# Shaping a minibinder against the ribosomal silencing factor RsfS

Target, RsfS from the Terrabacteria group (possibly one domain of the protein): MTDNVKKIIEILDKAVVFDTKVYDMTSLTPFYDFSIIASVKNSRQGNAAVDYLRKDAPLNGFTIRSISGHSDSRWFLVDLNDIVVHIFVGDERDRYNLDGLYSHNFR

Starting minibinder, 84 residues: QPPEYEPLVLPVFIENEEELKKYEDFIDSQPLSESEKEYAKEALREAYKNGEKLNLIFVYGDSDPVEIPIGGHRAVVLAAKDLQ

Predicted complex (target, then binder):
């Protein structure tokens, strides 16, 4: 786990997130290095987590290239170039199961 | 509850021809039909031309993908049936 991943996890820890996982993506894609996947209980908490990233990631030297999701979304994505953060509300995380693909170290 | 998808998600913003070629080469390396490859490359070229961001989503396995609701940006869902 790199220092940059640790910084993003520390920002997420300010929000009410749970079950945060980190996956090395370099065996799946050449386009970014890590996925960070976290869960929230509702869309309000998801928006709050995104707002912490929107505020604090630039203060820690990250560029936010894009954010996907809006106030009623159940899946938020924050593109930090080398790190992509996913925030899922409730059962949405199991439905898409990024954890399954990313944990298998697919080659 | 069995997973419905196993998606690989690539957020994309292409700023030059060199980057476009890298994404097109990645698409060619994936277990996609020729029609899916063409569809993906056309979507990338359109997004590049228009200065737009998109999310490429590769769905592996034999499941039929449904609408994938990552709001805010265009999502291009690709059926990548043969994981190797």
């Amino acid at each position: 786990m790199t220092d940059n991943v640790k910084k993003i996890i520390e920002i997420l820890d300010k929000a009410v997130v749970f079950d945060t996982k980190v996956y090395d993506m370099t065996s799946l894609t050449p386009f970014y290095d890590f996925s960070i996947i976290a869960s929230v209980k509702n869309s309000r908490q998801g928006n709050a987590a995104v707002d912490y990233l929107r505020k604090d990631a630039p203060l820690n030297g990250f560029t936010i290239r894009s954010i996907s999701g809006h106030s009623d979304s159940r899946w938020f994505l924050v593109d930090l170039n080398d790190i992509v953060v996913h925030i899922f509300v409730g059962d949405e995380r199991d439905r898409y199961n990024l954890d399954g693909l990313y944990s298998h170290n697919f080659r | 509850q069995p997973p419905e998808y196993e998606p690989l998600v690539l957020p994309v913003f292409i700023e030059n021809e060199e980057e476009l070629k890298k994404y097109e080469d990645f698409i060619d390396s994936q277990p996609l039909s020729e029609s899916e490859k063409e569809y993906a490359k056309e979507a990338l070229r359109e997004a590049y031309k228009n200065g737009e961001k998109l999310n490429l989503i590769f769905v592996y396995g034999d499941s039929d993908p449904v609408e994938i609701p990552i709001g805010g940006h265009r999502a291009v869902v690709l059926a990548a049936k043969d994981l190797q």

All structures and effects on binding here are computed predictions, not measurements.

## The site

The target offers a sheet bearing Arg65, Ser68, Trp75 and Leu77, a loop containing Phe31 and Tyr32, and a helical region with Tyr96, Leu98, Leu101 and Tyr102. The binder lays residues 7 to 11 of its first strand across this surface. Its first helix rests against target Phe31, while its loop around residues 68 to 73 runs past target Tyr96, Trp75 and Ser68.

Every swap is in the binder. Each mutant is built on and compared with the baseline, the best design so far.

## Mutant 1: E4D, Y60R and L83P

Against the target, this triple mutant is predicted to perform worse than the baseline. Binder Glu4 forms a salt bridge with target Arg95 that the shorter aspartate lacks. Binder Tyr60 rests on target Leu101, whereas arginine finds no steady partner, and position 83 has none either way. Binder Pro69 also leaves target Tyr96. Any of these losses could contribute, and the starting design stays.

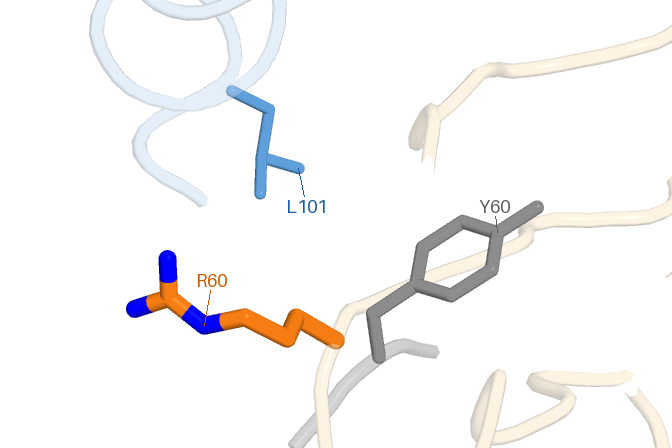
Y60R beside target Leu101, with the old side chain gray, the new one orange and target residues blue. Here and below, any dashes link polar atoms that lie close in one sampled model; the text follows the consensus of the predictions, so the two can differ.

## Mutant 2: L10M, K22I and N55T

The binder carrying these swaps falls far short of the baseline in predicted binding. Originally, binder Leu10 sits against target Thr29, Phe31 and Tyr32, helix residue Lys22 leans on the same Phe31, and binder Asn55 hydrogen-bonds to target Ser68. The mutant cannot be placed reliably on the target, so we cannot trace the damage to one swap.

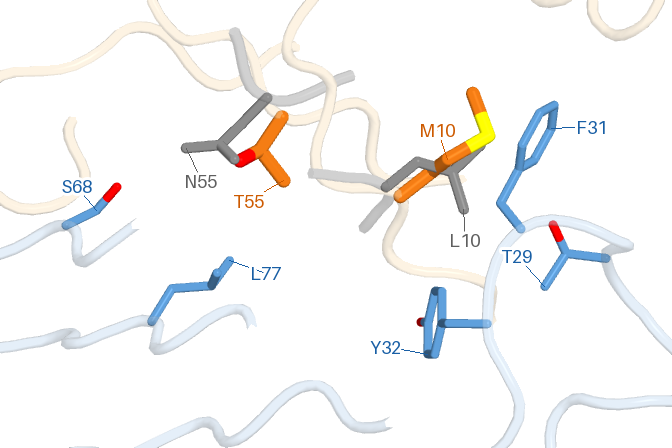
L10M and N55T with target Thr29, Phe31, Tyr32, Ser68 and Leu77.

## Mutant 3: L83P

With L83P alone, the modelled complex stays about as strong as before. Neither side chain at this C-terminal loop position keeps hold of the target. This suggests that E4D, Y60R or both account for the loss in mutant 1. The baseline keeps Leu83.

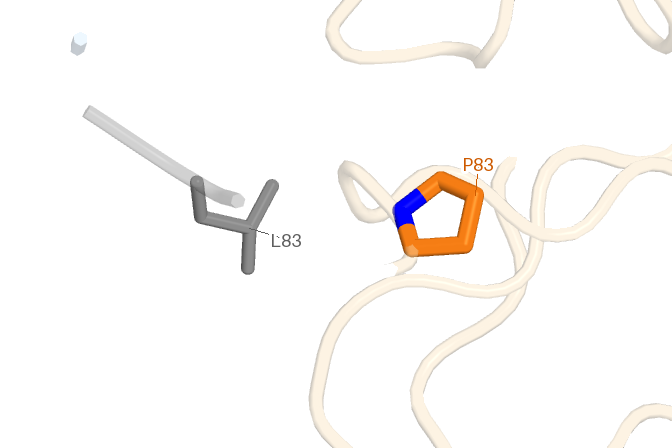
L83P, with the old binder laid onto the new pose and no target residue near enough to draw.

## Mutant 4: P7L

If the binder takes on P7L, its engagement with the target is expected to improve. Proline and leucine both touch target Tyr96 and Leu98 from the first strand, so the gain involves no new partner. Leucine may fill this hydrophobic spot more fully, and its backbone generally suits a strand better. P7L joins the baseline.

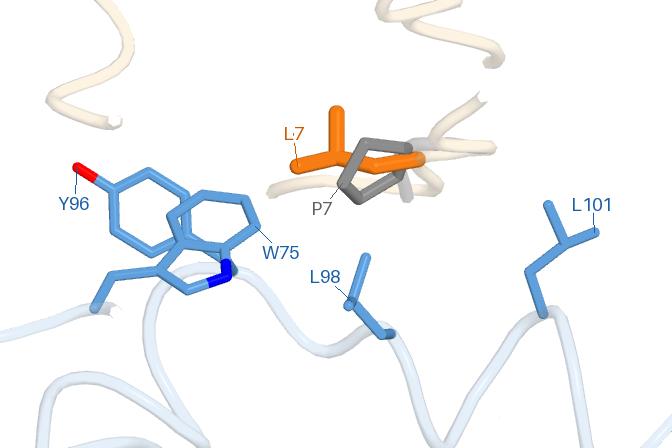
P7L among target Trp75, Tyr96, Leu98 and Leu101.

## Mutant 5: P11N

The P11N mutant is predicted to bind less well than the baseline. Binder Pro11, in the first strand, hydrogen-bonds through the backbone to target Arg65 and nestles against target Leu77, Asp79 and Val84. Asparagine adds a hydrogen bond to target Ser66 but gives up Val84. Among other shifts, binder Val9 loses its backbone bond to target Tyr32. The new polar contact apparently cannot replace proline's compact, nonpolar fit, and Pro11 stays.

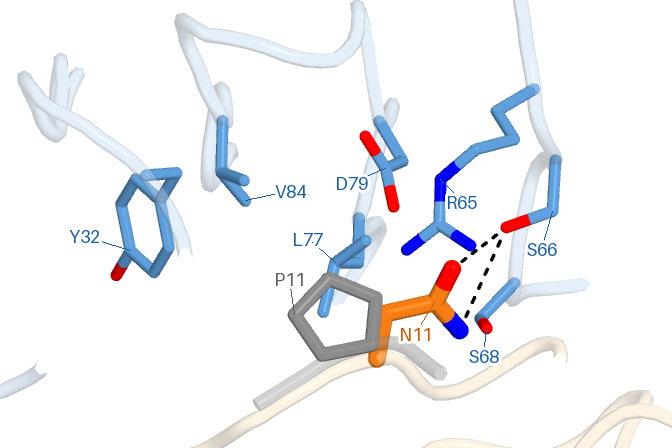
P11N with target Arg65, Ser66, Leu77, Asp79 and Val84.

## Mutant 6: I70L

Carrying I70L, the binder outperforms the baseline in computed binding. Both isomers reach from the loop to target Ser68, Trp75 and Leu77. Elsewhere, binder Glu67 gains a backbone hydrogen bond to target Tyr96 and binder Glu6 meets target Leu101, while binder Tyr5 leaves that Tyr96. Moving the side chain's branch away from the backbone may let the loop settle better. I70L is carried forward.

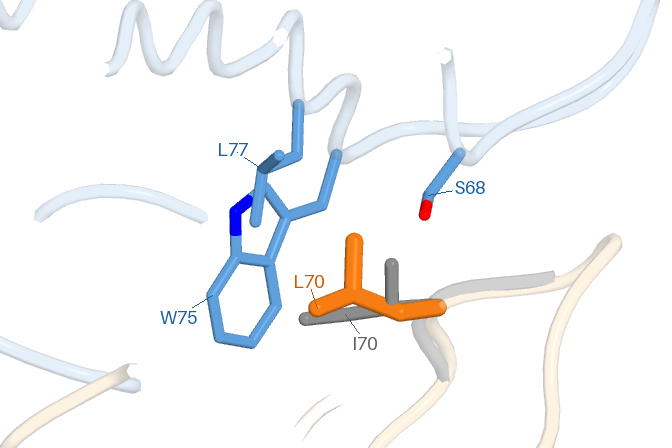
I70L against target Ser68, Trp75 and Leu77.

## Mutant 7: F13W

After F13W, the predicted strength of the complex is little changed. Either aromatic side chain at this loop position lies against target Arg65. The larger ring finds no further partner and seems to add nothing, so Phe13 remains.

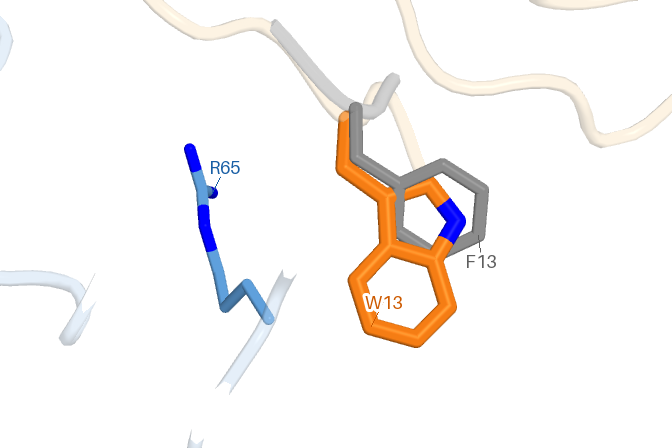
F13W beside target Arg65.

## Mutant 8: L8K, Y23K and L70K

If the binder takes on these lysines, its engagement is expected to be severely impaired. In the baseline, binder Leu8 touches target Tyr102, binder Tyr23 touches target Phe31, and binder Leu70 covers target Ser68, Trp75 and Leu77. No trustworthy arrangement emerges for the mutant, which is dropped. Putting charge on these largely hydrophobic patches is probably costly, though each swap's share is unknown.

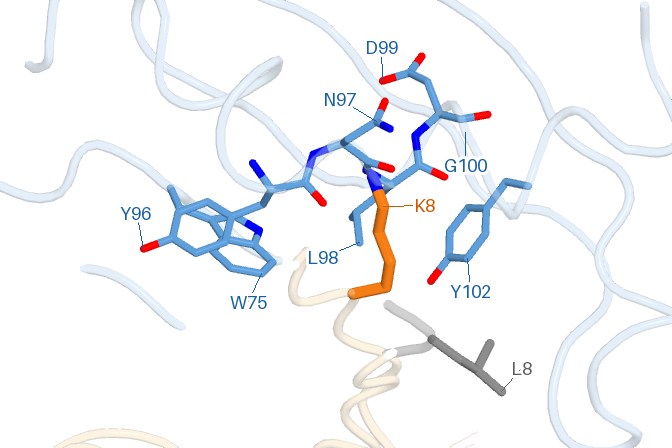
L8K, with the mutant laid onto the earlier design's pose, near target residues including Tyr96, Leu98 and Tyr102.

## Mutant 9: P11F

Against the target, the P11F mutant is predicted to fare far worse than the baseline. Phenylalanine touches target Arg65, Ser66 and Asp79, but loses proline's contacts with target Leu77 and Val84 and the backbone bond to Arg65. As with P11N, the bond from binder Val9 to target Tyr32 disappears. Being hydrophobic seems insufficient here: proline's small size and fixed geometry probably matter too. Pro11 is retained.

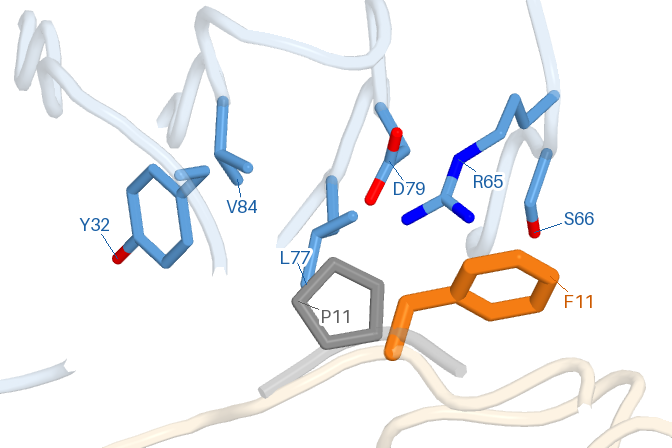
P11F with target Arg65, Ser66, Leu77, Asp79 and Val84.

## Mutant 10: L10I

The binder carrying L10I roughly matches the baseline in modelled binding. Isoleucine keeps target Phe31 but lets go of Thr29 and Tyr32. Its strand neighbours may compensate, since binder Leu8 picks up target Leu28 and binder Pro11 picks up target Tyr32. The swap is not adopted.

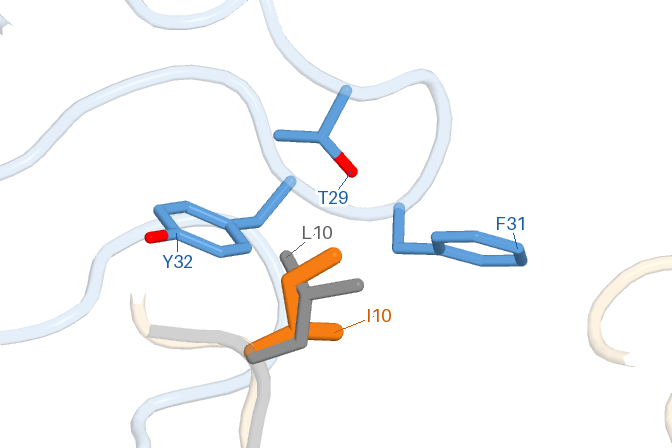
L10I next to target Thr29, Phe31 and Tyr32.

## Mutant 11: V12Q

Owing to V12Q, the complex is predicted to weaken sharply. Both valine and glutamine only graze target Arg65, so the contacts do not explain the result. Valine favors strands and may support the binder's own fold here. Val12 stays.

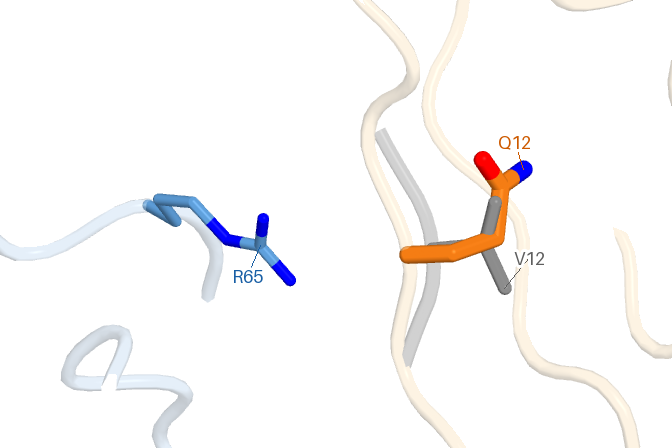
V12Q near target Arg65.

## Mutant 12: F13Y, E67M and I68E

With these swaps, engagement is expected to suffer. Binder Tyr13 still lies on target Arg65, but binder Met67 lacks the backbone bond to target Tyr96, and Glu68 abandons isoleucine's place on target Trp75 and Tyr96. Binder Pro69 loses both rings too, and binder His73 loses its bond to the backbone of target Ile67. Charge at position 68 plausibly unseats the loop, although that swap is not isolated. None is kept.

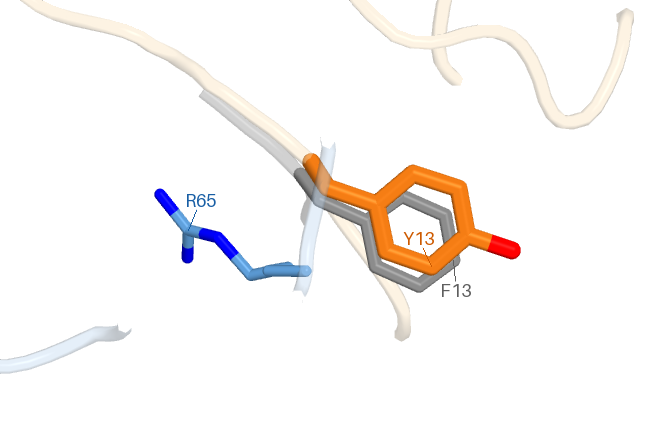
F13Y beside target Arg65.

## Mutant 13: L7K

The L7K mutant is computed to bind far worse than the baseline and is set aside. Lysine still touches target Tyr96 but loses leucine's contact with target Leu98. Its unbranched chain and charged tip are probably a poor match for this nonpolar spot.

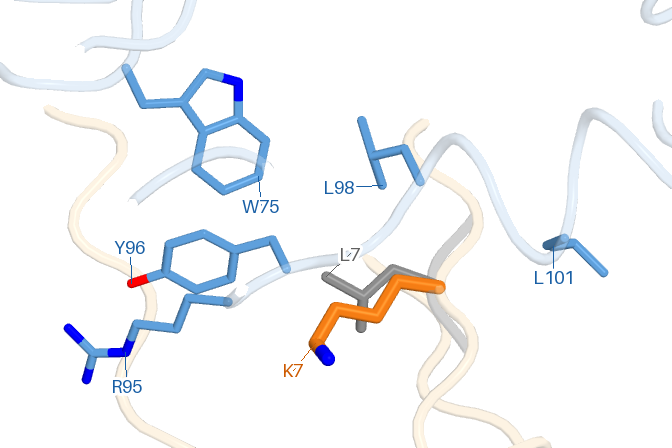
L7K among target Trp75, Arg95, Tyr96, Leu98 and Leu101.

## Mutant 14: L7F

Carrying L7F, the binder greatly underperforms the baseline in predicted binding. Phenylalanine touches target Tyr96 and Leu98 just as leucine does, so the partners alone offer no explanation. Taken with proline and lysine, the result suggests a space that suits a medium, branched aliphatic group better than a broad, rigid ring. Leu7 remains.

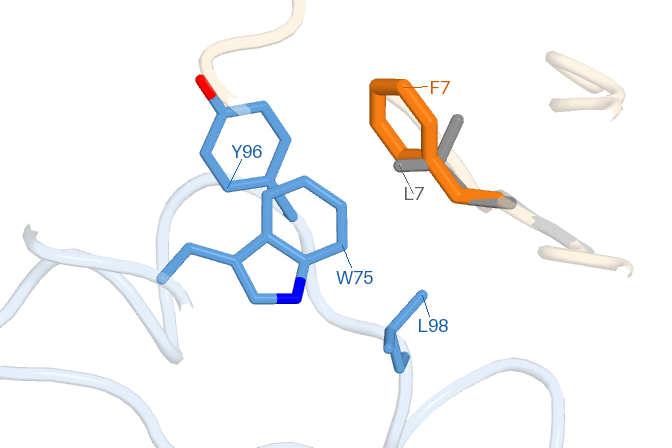
L7F with target Trp75, Tyr96 and Leu98.

## Mutant 15: G71E, A79Y and D82S

Owing to these swaps, the modelled complex strengthens. Binder Gly71 shares a backbone-to-backbone hydrogen bond with target Gly69. Glutamate preserves it, adds hydrogen bonds to target His70 and Ser73, and lies against that histidine, while binder Leu70 slips off target Ser68. Binder positions 79 and 82 have no lasting target contact before or after. G71E is thus the likeliest contributor, pairing a polar side chain with a polar loop, but it is never tested alone. All three swaps enter the baseline.

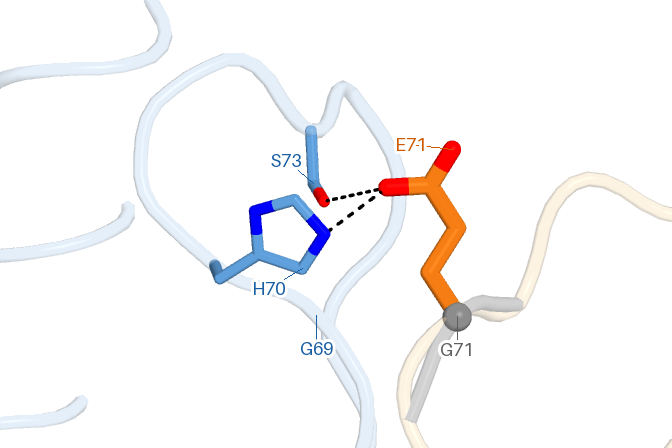
G71E with target Gly69, His70 and Ser73.

## Mutant 16: Y23F

If the binder takes on Y23F, its engagement is predicted to be largely preserved. Either ring reaches from the helix to target Phe31, suggesting that the hydroxyl is dispensable. Binder Leu70 regains target Ser68 without clear benefit. The baseline keeps Tyr23.

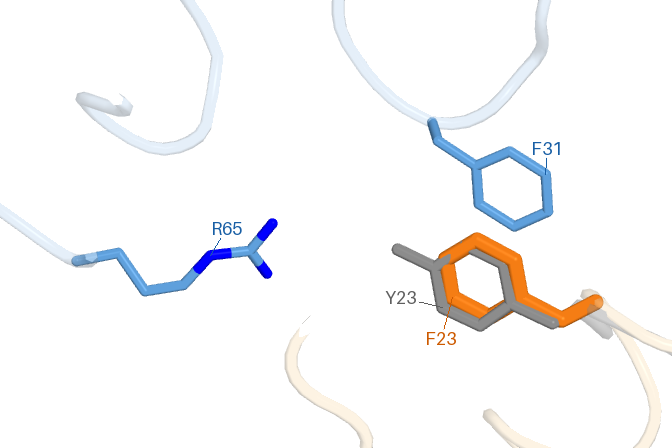
Y23F with target Phe31 and Arg65.

## Mutant 17: L8D, I68Y and L70P

Against the target, this mutant is expected to perform worse than the baseline. Binder Asp8 keeps leucine's contact with target Tyr102, adds a hydrogen bond to it and reaches target Leu101. Binder Pro70 keeps target Trp75 and Leu77 and adds Ser68, and binder Tyr5 gains bonds to target Arg95.

However, binder Tyr68 loses isoleucine's hold on target Trp75 and Tyr96. The first strand also loosens: binder Glu6 leaves target Leu101, Leu7 leaves target Leu98, and Val9 loses its backbone bond to target Tyr32. The losses seem to outweigh the gains, with no single swap identifiable as the cause. The baseline stands.

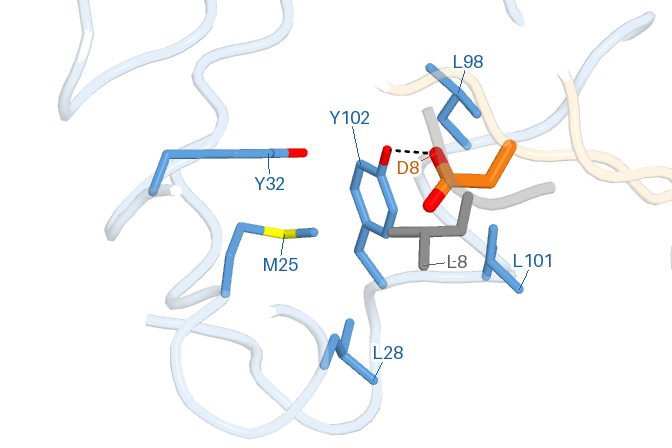
L8D among target Met25, Leu28, Tyr32, Leu98, Leu101 and Tyr102.

## Mutant 18: E67W

The binder carrying E67W is about level with the baseline in predicted binding. This loop position bonds to target Tyr96 through the backbone, which may explain why so different a side chain is tolerated. Binder Leu70 regains target Ser68, while binder Glu71 loses its bond to target Ser73. Glu67 stays.

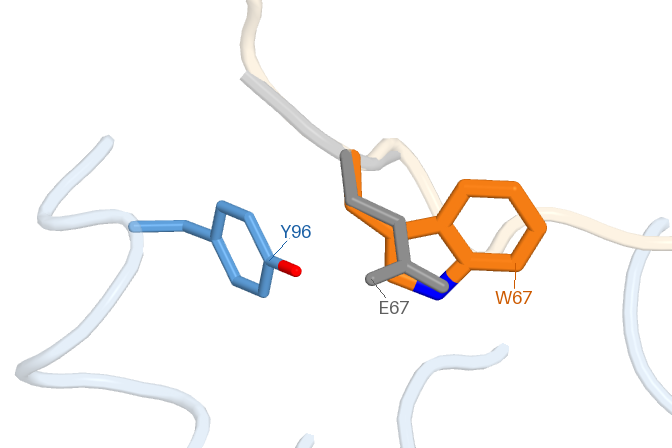
E67W beside target Tyr96.

## The resulting design: P7L, I70L, G71E, A79Y and D82S

The best design overall is mutant 15. It is predicted to bind far better than the starting design, and its interface is modelled with confidence.

Final sequence: QPPEYELLVLPVFIENEEELKKYEDFIDSQPLSESEKEYAKEALREAYKNGEKLNLIFVYGDSDPVEIPLEGHRAVVLYAKSLQ

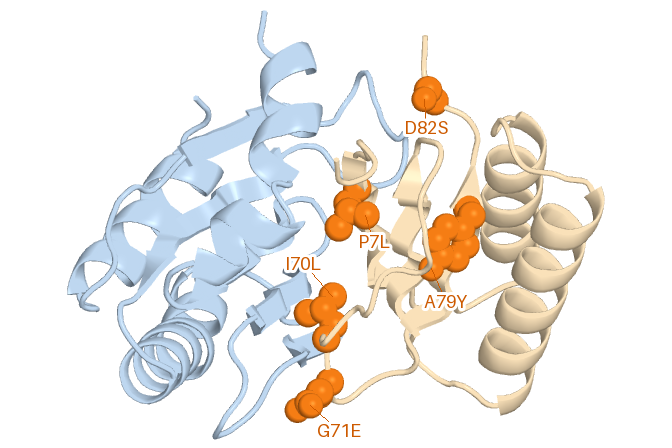
The whole final complex, target pale blue and binder pale orange, with the side chains changed by P7L, I70L, G71E, A79Y and D82S as orange spheres.

## What this target wants from a binder

The predictions favor a closely fitted first strand, held by backbone hydrogen bonds from binder Val9 to target Tyr32 and Tyr102 and from binder Pro11 to target Arg65. Of the side chains tried, leucine suits position 7 best, against target Tyr96 and Leu98, and proline suits position 11, against target Leu77 and Val84. Position 10 accepts leucine or isoleucine. Binder positions 13 and 23 tolerate aromatic exchanges, facing target Arg65 and Phe31 respectively.

In the binder's loop, the predictions favor aliphatic side chains around target Trp75, with isoleucine at 68 and leucine at 70. Glutamate at 71 appears to suit target His70 and Ser73, though the evidence for positions 68 and 71 comes only from combined swaps.

The predictions argue against lysine or phenylalanine at binder position 7, asparagine or phenylalanine at 11, and glutamine at 12, even though that position hardly meets the target. More tentatively, they disfavor charge on the hydrophobic patches, and new hydrogen bonds that come at the expense of the strand's fit.